# Editing a nanobody against an OsmC family protein

This site on an OsmC family protein poses a problem of mixed chemistry. Two helical stretches and a short loop set leucine and isoleucine side chains beside exposed backbone, amides and acidic groups. A nanobody has to cover the greasy parts without stranding polar groups away from water.

Target: MAIIRTGSAQWSGGIKDGKGAISTESGALSAYPYGFASRFENQKGSNPEELLGAAHAACFTMALSLILGGAGLTATDLQTSAKVSLEKKEAGYEITAVDLTLTGIVPGATPEQFAELADTAKANCPLSKVIRAAISLDATLKS

Starting nanobody: EVQLVESGGGLVQAGGSLRLSCVASGIIDNSSVLAWYRQPPGNERDWVATIVRDKTFYADSVKGRFTVSRDNAKNTLYLQMNSLEPEDTATYYCWDVLRMIWGQGTLVTVSS

All structures and binding effects here are computed and await experimental testing. Numbering is sequential along each chain, with no antibody scheme.

At the start, the binder's CDR3 meets target L66, I67, G70 and N124, while its CDR2 reaches from target G70 and A71 to the helix bearing Q113 through T120. Framework Y37 and W47 hydrogen-bond to the target backbone at G69 and G70, respectively.

## Mutant 1: V to T at position 33

Against the starting design, the mutant with V to T at position 33 loses on predicted affinity. In CDR1, V33 only grazes target T120. Threonine swaps a methyl for a hydroxyl, but the mutant has no reliable pose, so contacts cannot explain the loss. V33 stays.

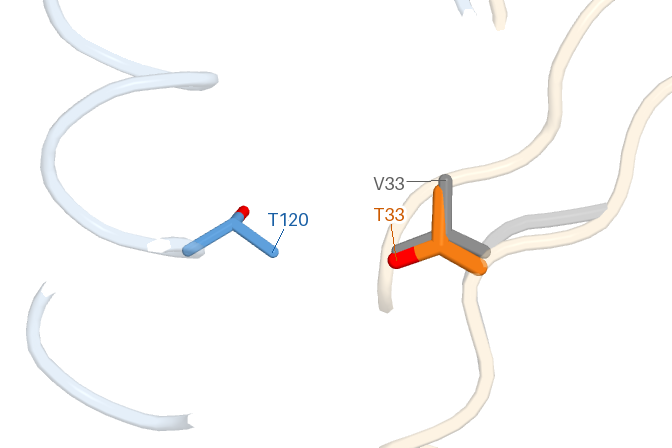
V to T at position 33 near target T120, with the old side chain gray, the new one orange and the target blue. Here and below, any dashes link polar atoms that lie close in one sampled model; the text counts only contacts that most of the models share.

## Mutant 2: V to S at position 52, F to I at position 57

Introducing V to S at position 52 and F to I at position 57 sharply lowers predicted affinity. In CDR2, V52 rests on target T120, and F57 on target Q113 and L117. The mutant cannot be placed with confidence. Lost nonpolar surface is a plausible cause, though either edit could be responsible, and both are dropped.

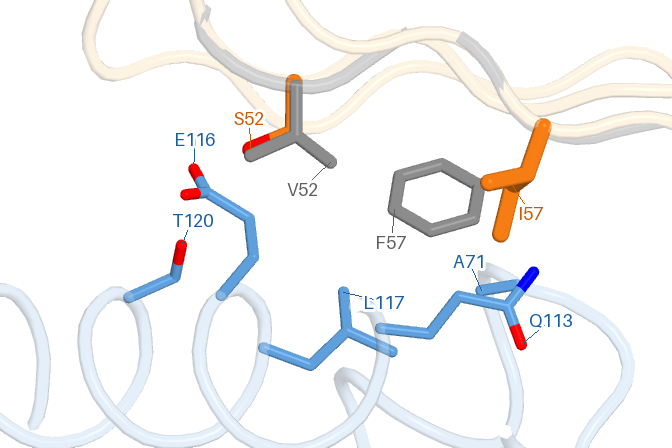
V to S at position 52 and F to I at position 57, laid onto the earlier pose near target Q113, L117 and T120.

## Mutant 3: S to N at position 31, L to I at position 98

With S to N at position 31 and L to I at position 98, binding is expected to go up. In CDR1, S31 hardly reaches target N124, whereas N31 makes a backbone hydrogen bond to it. In CDR3, I98 keeps leucine's contacts with target I67 and N124, and elsewhere binder V52 gains target L117. The hydrogen bond and closer packing may both help, but the edits cannot be credited separately. Both carry forward.

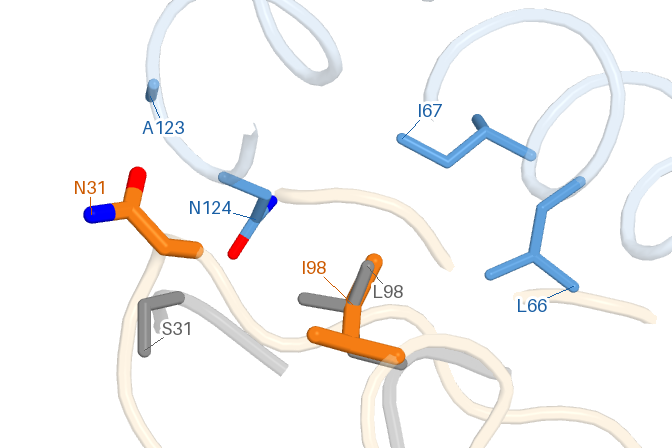
S to N at position 31 and L to I at position 98, with target I67, A123 and N124.

## Mutant 4: N to Y at position 31, I to L at position 98

If N to Y at position 31 and I to L at position 98 are introduced, binding is predicted to weaken. Binder Y31 keeps the backbone hydrogen bond and adds contact with target A123, while L98 touches the same partners as I98. Binder V52 loses target L117, however, which suggests a subtle change in seating. Neither edit is kept.

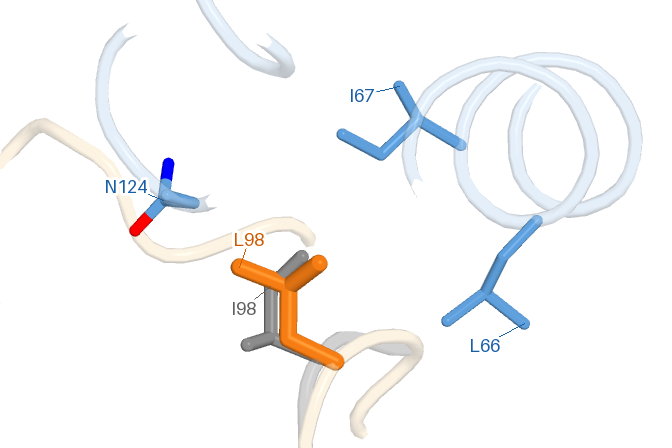
I to L at position 98, with target L66, I67 and N124.

## Mutant 5: A to F at position 35, F to N at position 57

Together, A to F at position 35 and F to N at position 57 are predicted to be highly detrimental to binding. Binder A35 just brushes target G70, while F57 covers target A71, Q113 and L117. No dependable pose emerges. A ring at 35 may crowd the interface, and an amide at 57 may cover the patch poorly. Both are discarded.

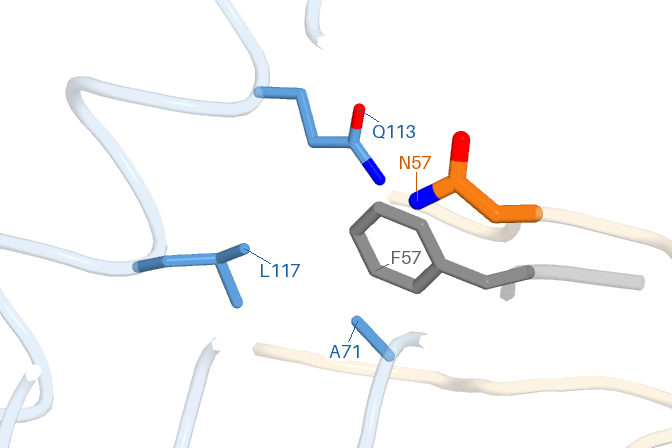
F to N at position 57, with target A71, Q113 and L117.

## Mutant 6: N to S at position 31, R to F at position 53

The pair N to S at position 31 and R to F at position 53 is predicted to weaken binding greatly. Binder N31 bonds to target N124, and R53 in CDR2 forms salt bridges with target E116 and D119. The mutant's placement is uncertain, but phenylalanine cannot pair with acids, a likely part of the cost. N31 and R53 remain.

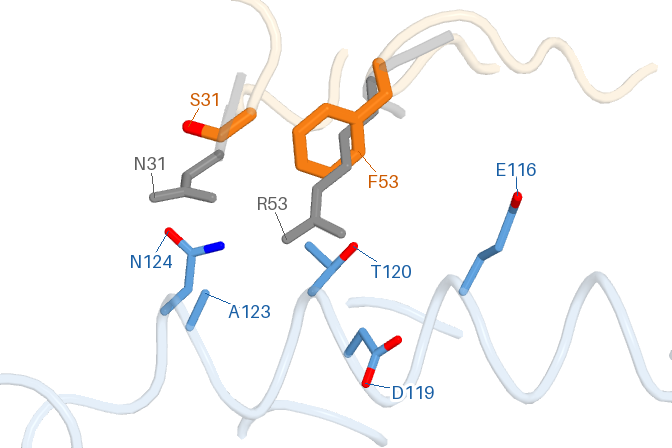
N to S at position 31 and R to F at position 53, with target E116, D119 and N124.

## Mutant 7: V to M at position 97, I to L at position 98

Against the best design so far, V to M at position 97 with I to L at position 98 loses heavily on predicted affinity. Binder V97 sits against target L66 and G70, and I98 against target I67 and N124. Methionine may be too long here, though without a trustworthy pose that is conjecture. The pair is dropped.

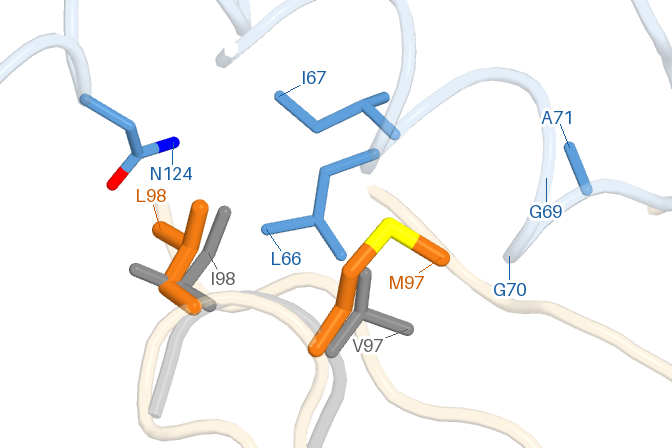
V to M at position 97 and I to L at position 98, laid onto the earlier pose near target L66, I67, G70 and N124.

## Mutant 8: K to L at position 55, T to L at position 56

Introducing K to L at position 55 and T to L at position 56 greatly raises predicted affinity. In CDR2, K55 forms a salt bridge with target E112 and leans on E116. L55 gives up that bridge and lies across target Q113, E116 and L117. Binder R53 also gains packing against target D119 and a hydrogen bond to T120.

Burying more of the helix plausibly outweighs an exposed ion pair. Position 56 has no steady target contact before or after, but could act indirectly. Both edits carry forward.

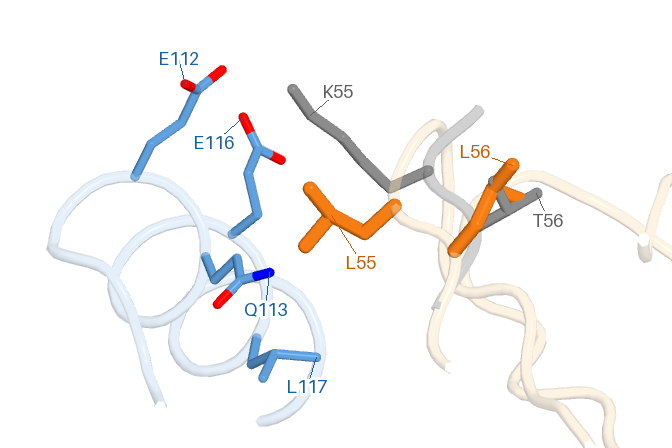
K to L at position 55 and T to L at position 56, with target E112, Q113, E116 and L117.

## Mutant 9: L to G at position 55

If L to G at position 55 is applied, binding is expected to fall steeply. Glycine makes a backbone hydrogen bond to target E116 but loses leucine's packing, and binder R53 now touches E116 without a salt bridge. This lone edit argues that the leucine side chain matters, perhaps also by steadying the loop. L55 stays.

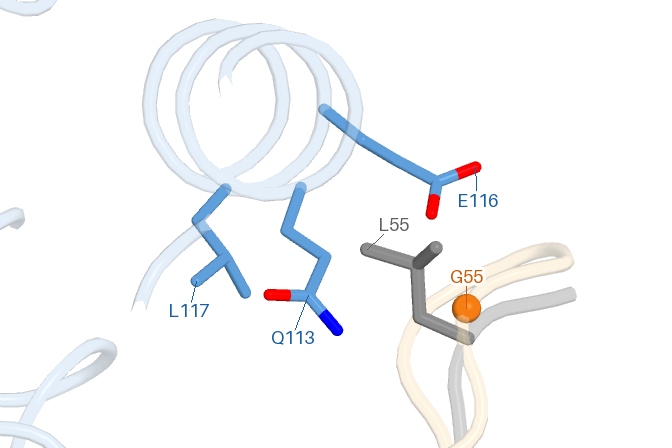
L to G at position 55, with target Q113, E116 and L117.

## Mutant 10: V to T at position 33

If V to T at position 33 is introduced into this newer background, predicted binding weakens markedly. Binder V33 now lies against target I67, whereas T33 only skims I67 and T120. A hydroxyl probably suits this greasy neighbor less than a methyl does. Valine is retained.

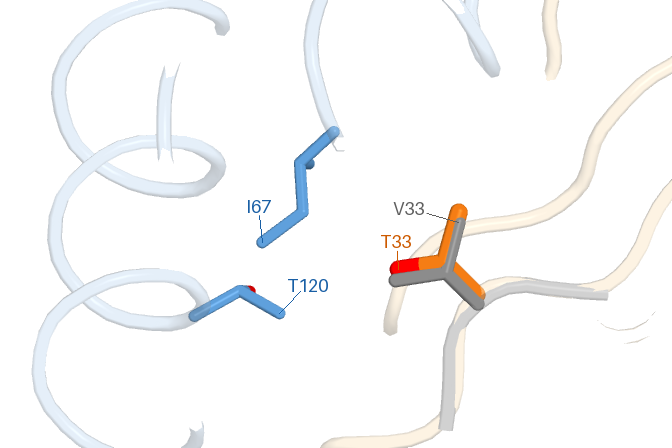
V to T at position 33, with target I67 and T120.

## Mutant 11: V to I at position 33, R to W at position 53

Combining V to I at position 33 with R to W at position 53 is expected to be very harmful to binding, and no convincing pose results. Isoleucine may crowd target I67, where valine fits, and tryptophan cannot reproduce arginine's salt bridges to target E116 and D119. Their shares are unresolved, and neither is kept.

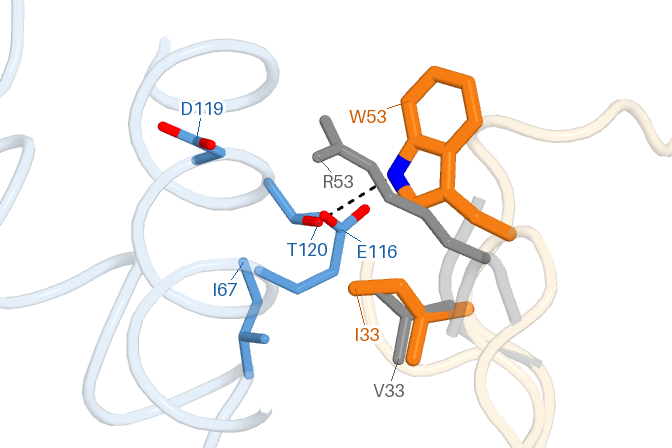
V to I at position 33 and R to W at position 53, with target I67, E116, D119 and T120.

## Mutant 12: V to M at position 33, T to I at position 50

The edits V to M at position 33 and T to I at position 50 are computed to weaken binding severely. In CDR2, T50 touches target G70 and A71 and hydrogen-bonds to the G70 backbone. The new pose is unresolved, but isoleucine lacks the hydroxyl, and methionine may overfill the space by target I67. Both are set aside.

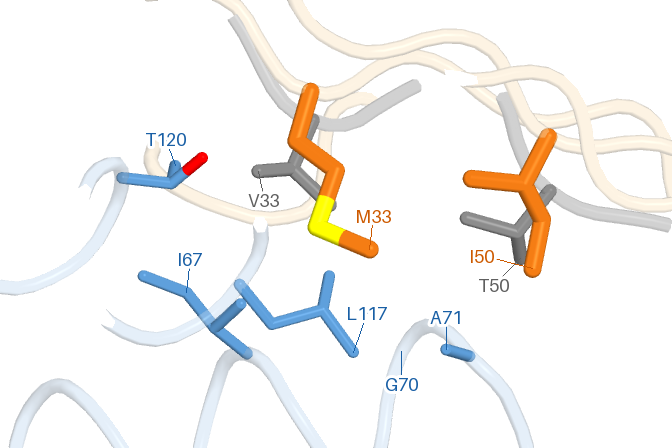
V to M at position 33 and T to I at position 50, with target I67, G70 and A71.

## Mutant 13: F to Y at position 57, I to E at position 98

The mutant with F to Y at position 57 and I to E at position 98 falls far behind the best design so far on predicted affinity. Its contacts cannot be assigned reliably. Both edits put polar groups where the binder covers hydrophobic target residues, L117 and I67 respectively, so shedding water may be costly. Neither carries forward.

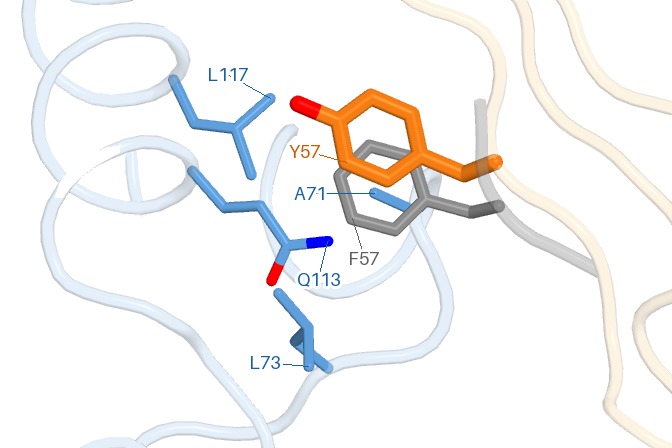
F to Y at position 57, with target A71, L73, Q113 and L117.

## Mutant 14: V to L at position 97

Introducing V to L at position 97 raises predicted affinity. At this stage binder V97 contacts only target L66, while L97 reaches both L66 and I67. The extra carbon seems to extend hydrophobic cover without crowding, and this becomes the best design so far.

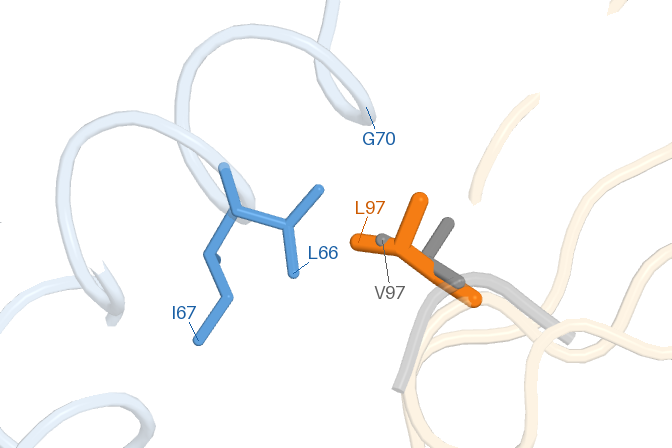
V to L at position 97, with target L66, I67 and G70.

## Mutant 15: F to H at position 57

With F to H at position 57, binding is expected to drop a long way. Histidine keeps target A71 and Q113 but loses L117, as does binder L55. The smaller, more polar ring apparently leaves that target leucine poorly covered. F57 stays.

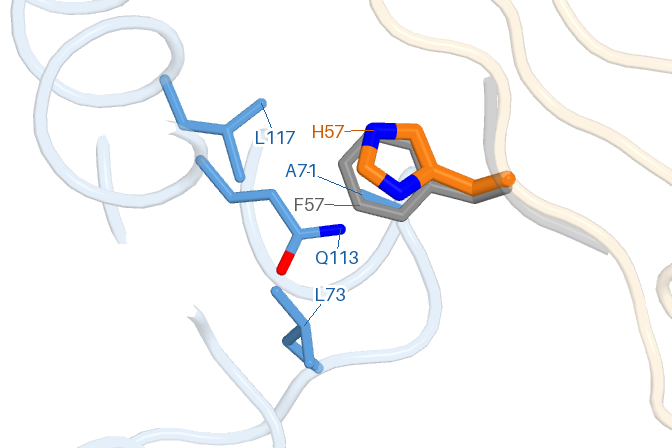
F to H at position 57, with target A71, Q113 and L117.

## Mutant 16: F to L at position 57

If F to L at position 57 is introduced, modelled binding weakens greatly. Leucine also keeps target A71 and Q113 while missing L117, and binder R53 loses its hydrogen bond to target T120. Hydrophobicity alone seems insufficient without the phenyl ring's reach and shape. The edit is dropped.

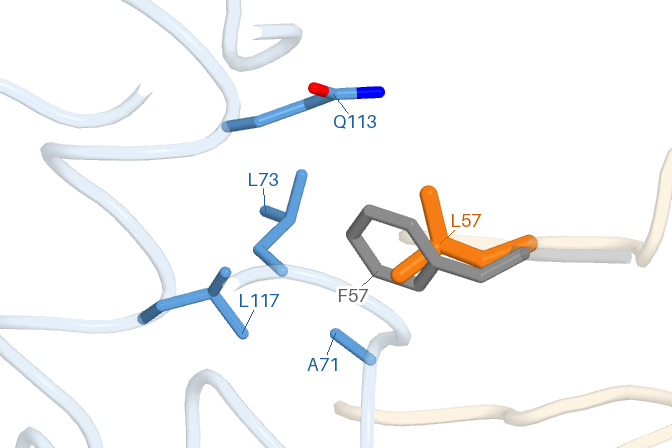
F to L at position 57, with target A71, Q113 and L117.

## Mutant 17: L to F at position 97, I to M at position 98

Together, L to F at position 97 and I to M at position 98 are predicted to be strongly detrimental to binding. Binder F97 keeps target L66 but trades I67 for G70. Binder M98 retains target I67 and N124 and adds L66. These contacts do not readily explain so large a loss, though poorer fit is possible. Neither edit is kept.

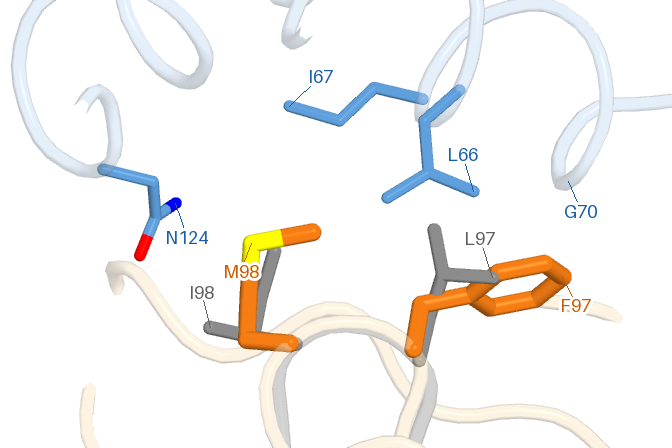
L to F at position 97 and I to M at position 98, with target L66, I67, G70 and N124.

## The final design and what this target wants

The best design overall is mutant 14, which differs from the start by N31, L55, L56, L97 and I98 and is predicted to bind far better.

Final nanobody: EVQLVESGGGLVQAGGSLRLSCVASGIIDNNSVLAWYRQPPGNERDWVATIVRDLLFYADSVKGRFTVSRDNAKNTLYLQMNSLEPEDTATYYCWDLIRMIWGQGTLVTVSS

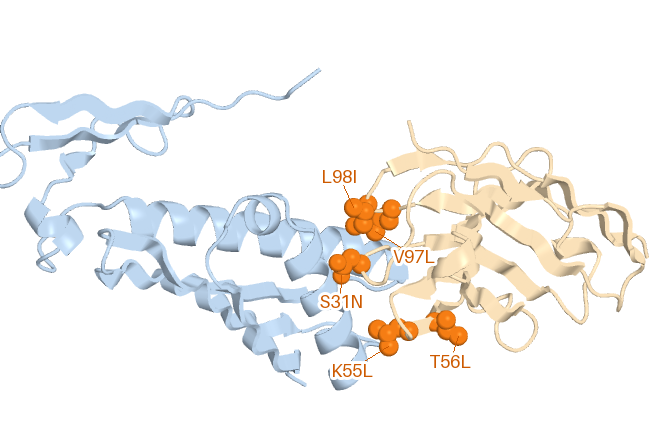
The final complex, with the target pale blue, the binder pale orange and the changed side chains as orange spheres.

The predictions favor closely fitted hydrophobic side chains alongside specific polar contacts. In CDR2, that means leucine at 55 and phenylalanine at 57, joining V52 around target L117. Arginine at 53 pairs with target E116 and D119, and threonine at 50 bonds to the target G70 backbone, although positions 50, 52 and 53 are only tested in paired edits. Framework W47 covers target A71 and G72.

Around target L66 and I67, the predictions favor branched aliphatic residues: valine at 33, leucine at 97 and isoleucine at 98, the last in company with asparagine at 31 beside target N124. They disfavor added polarity at 33 or 57, a smaller side chain at 57 and glycine at 55. Less certainly, the paired edits warn against losing the charge at 53, adding a charge at 98, or putting more bulk than the final design has at 33, 35 or 97.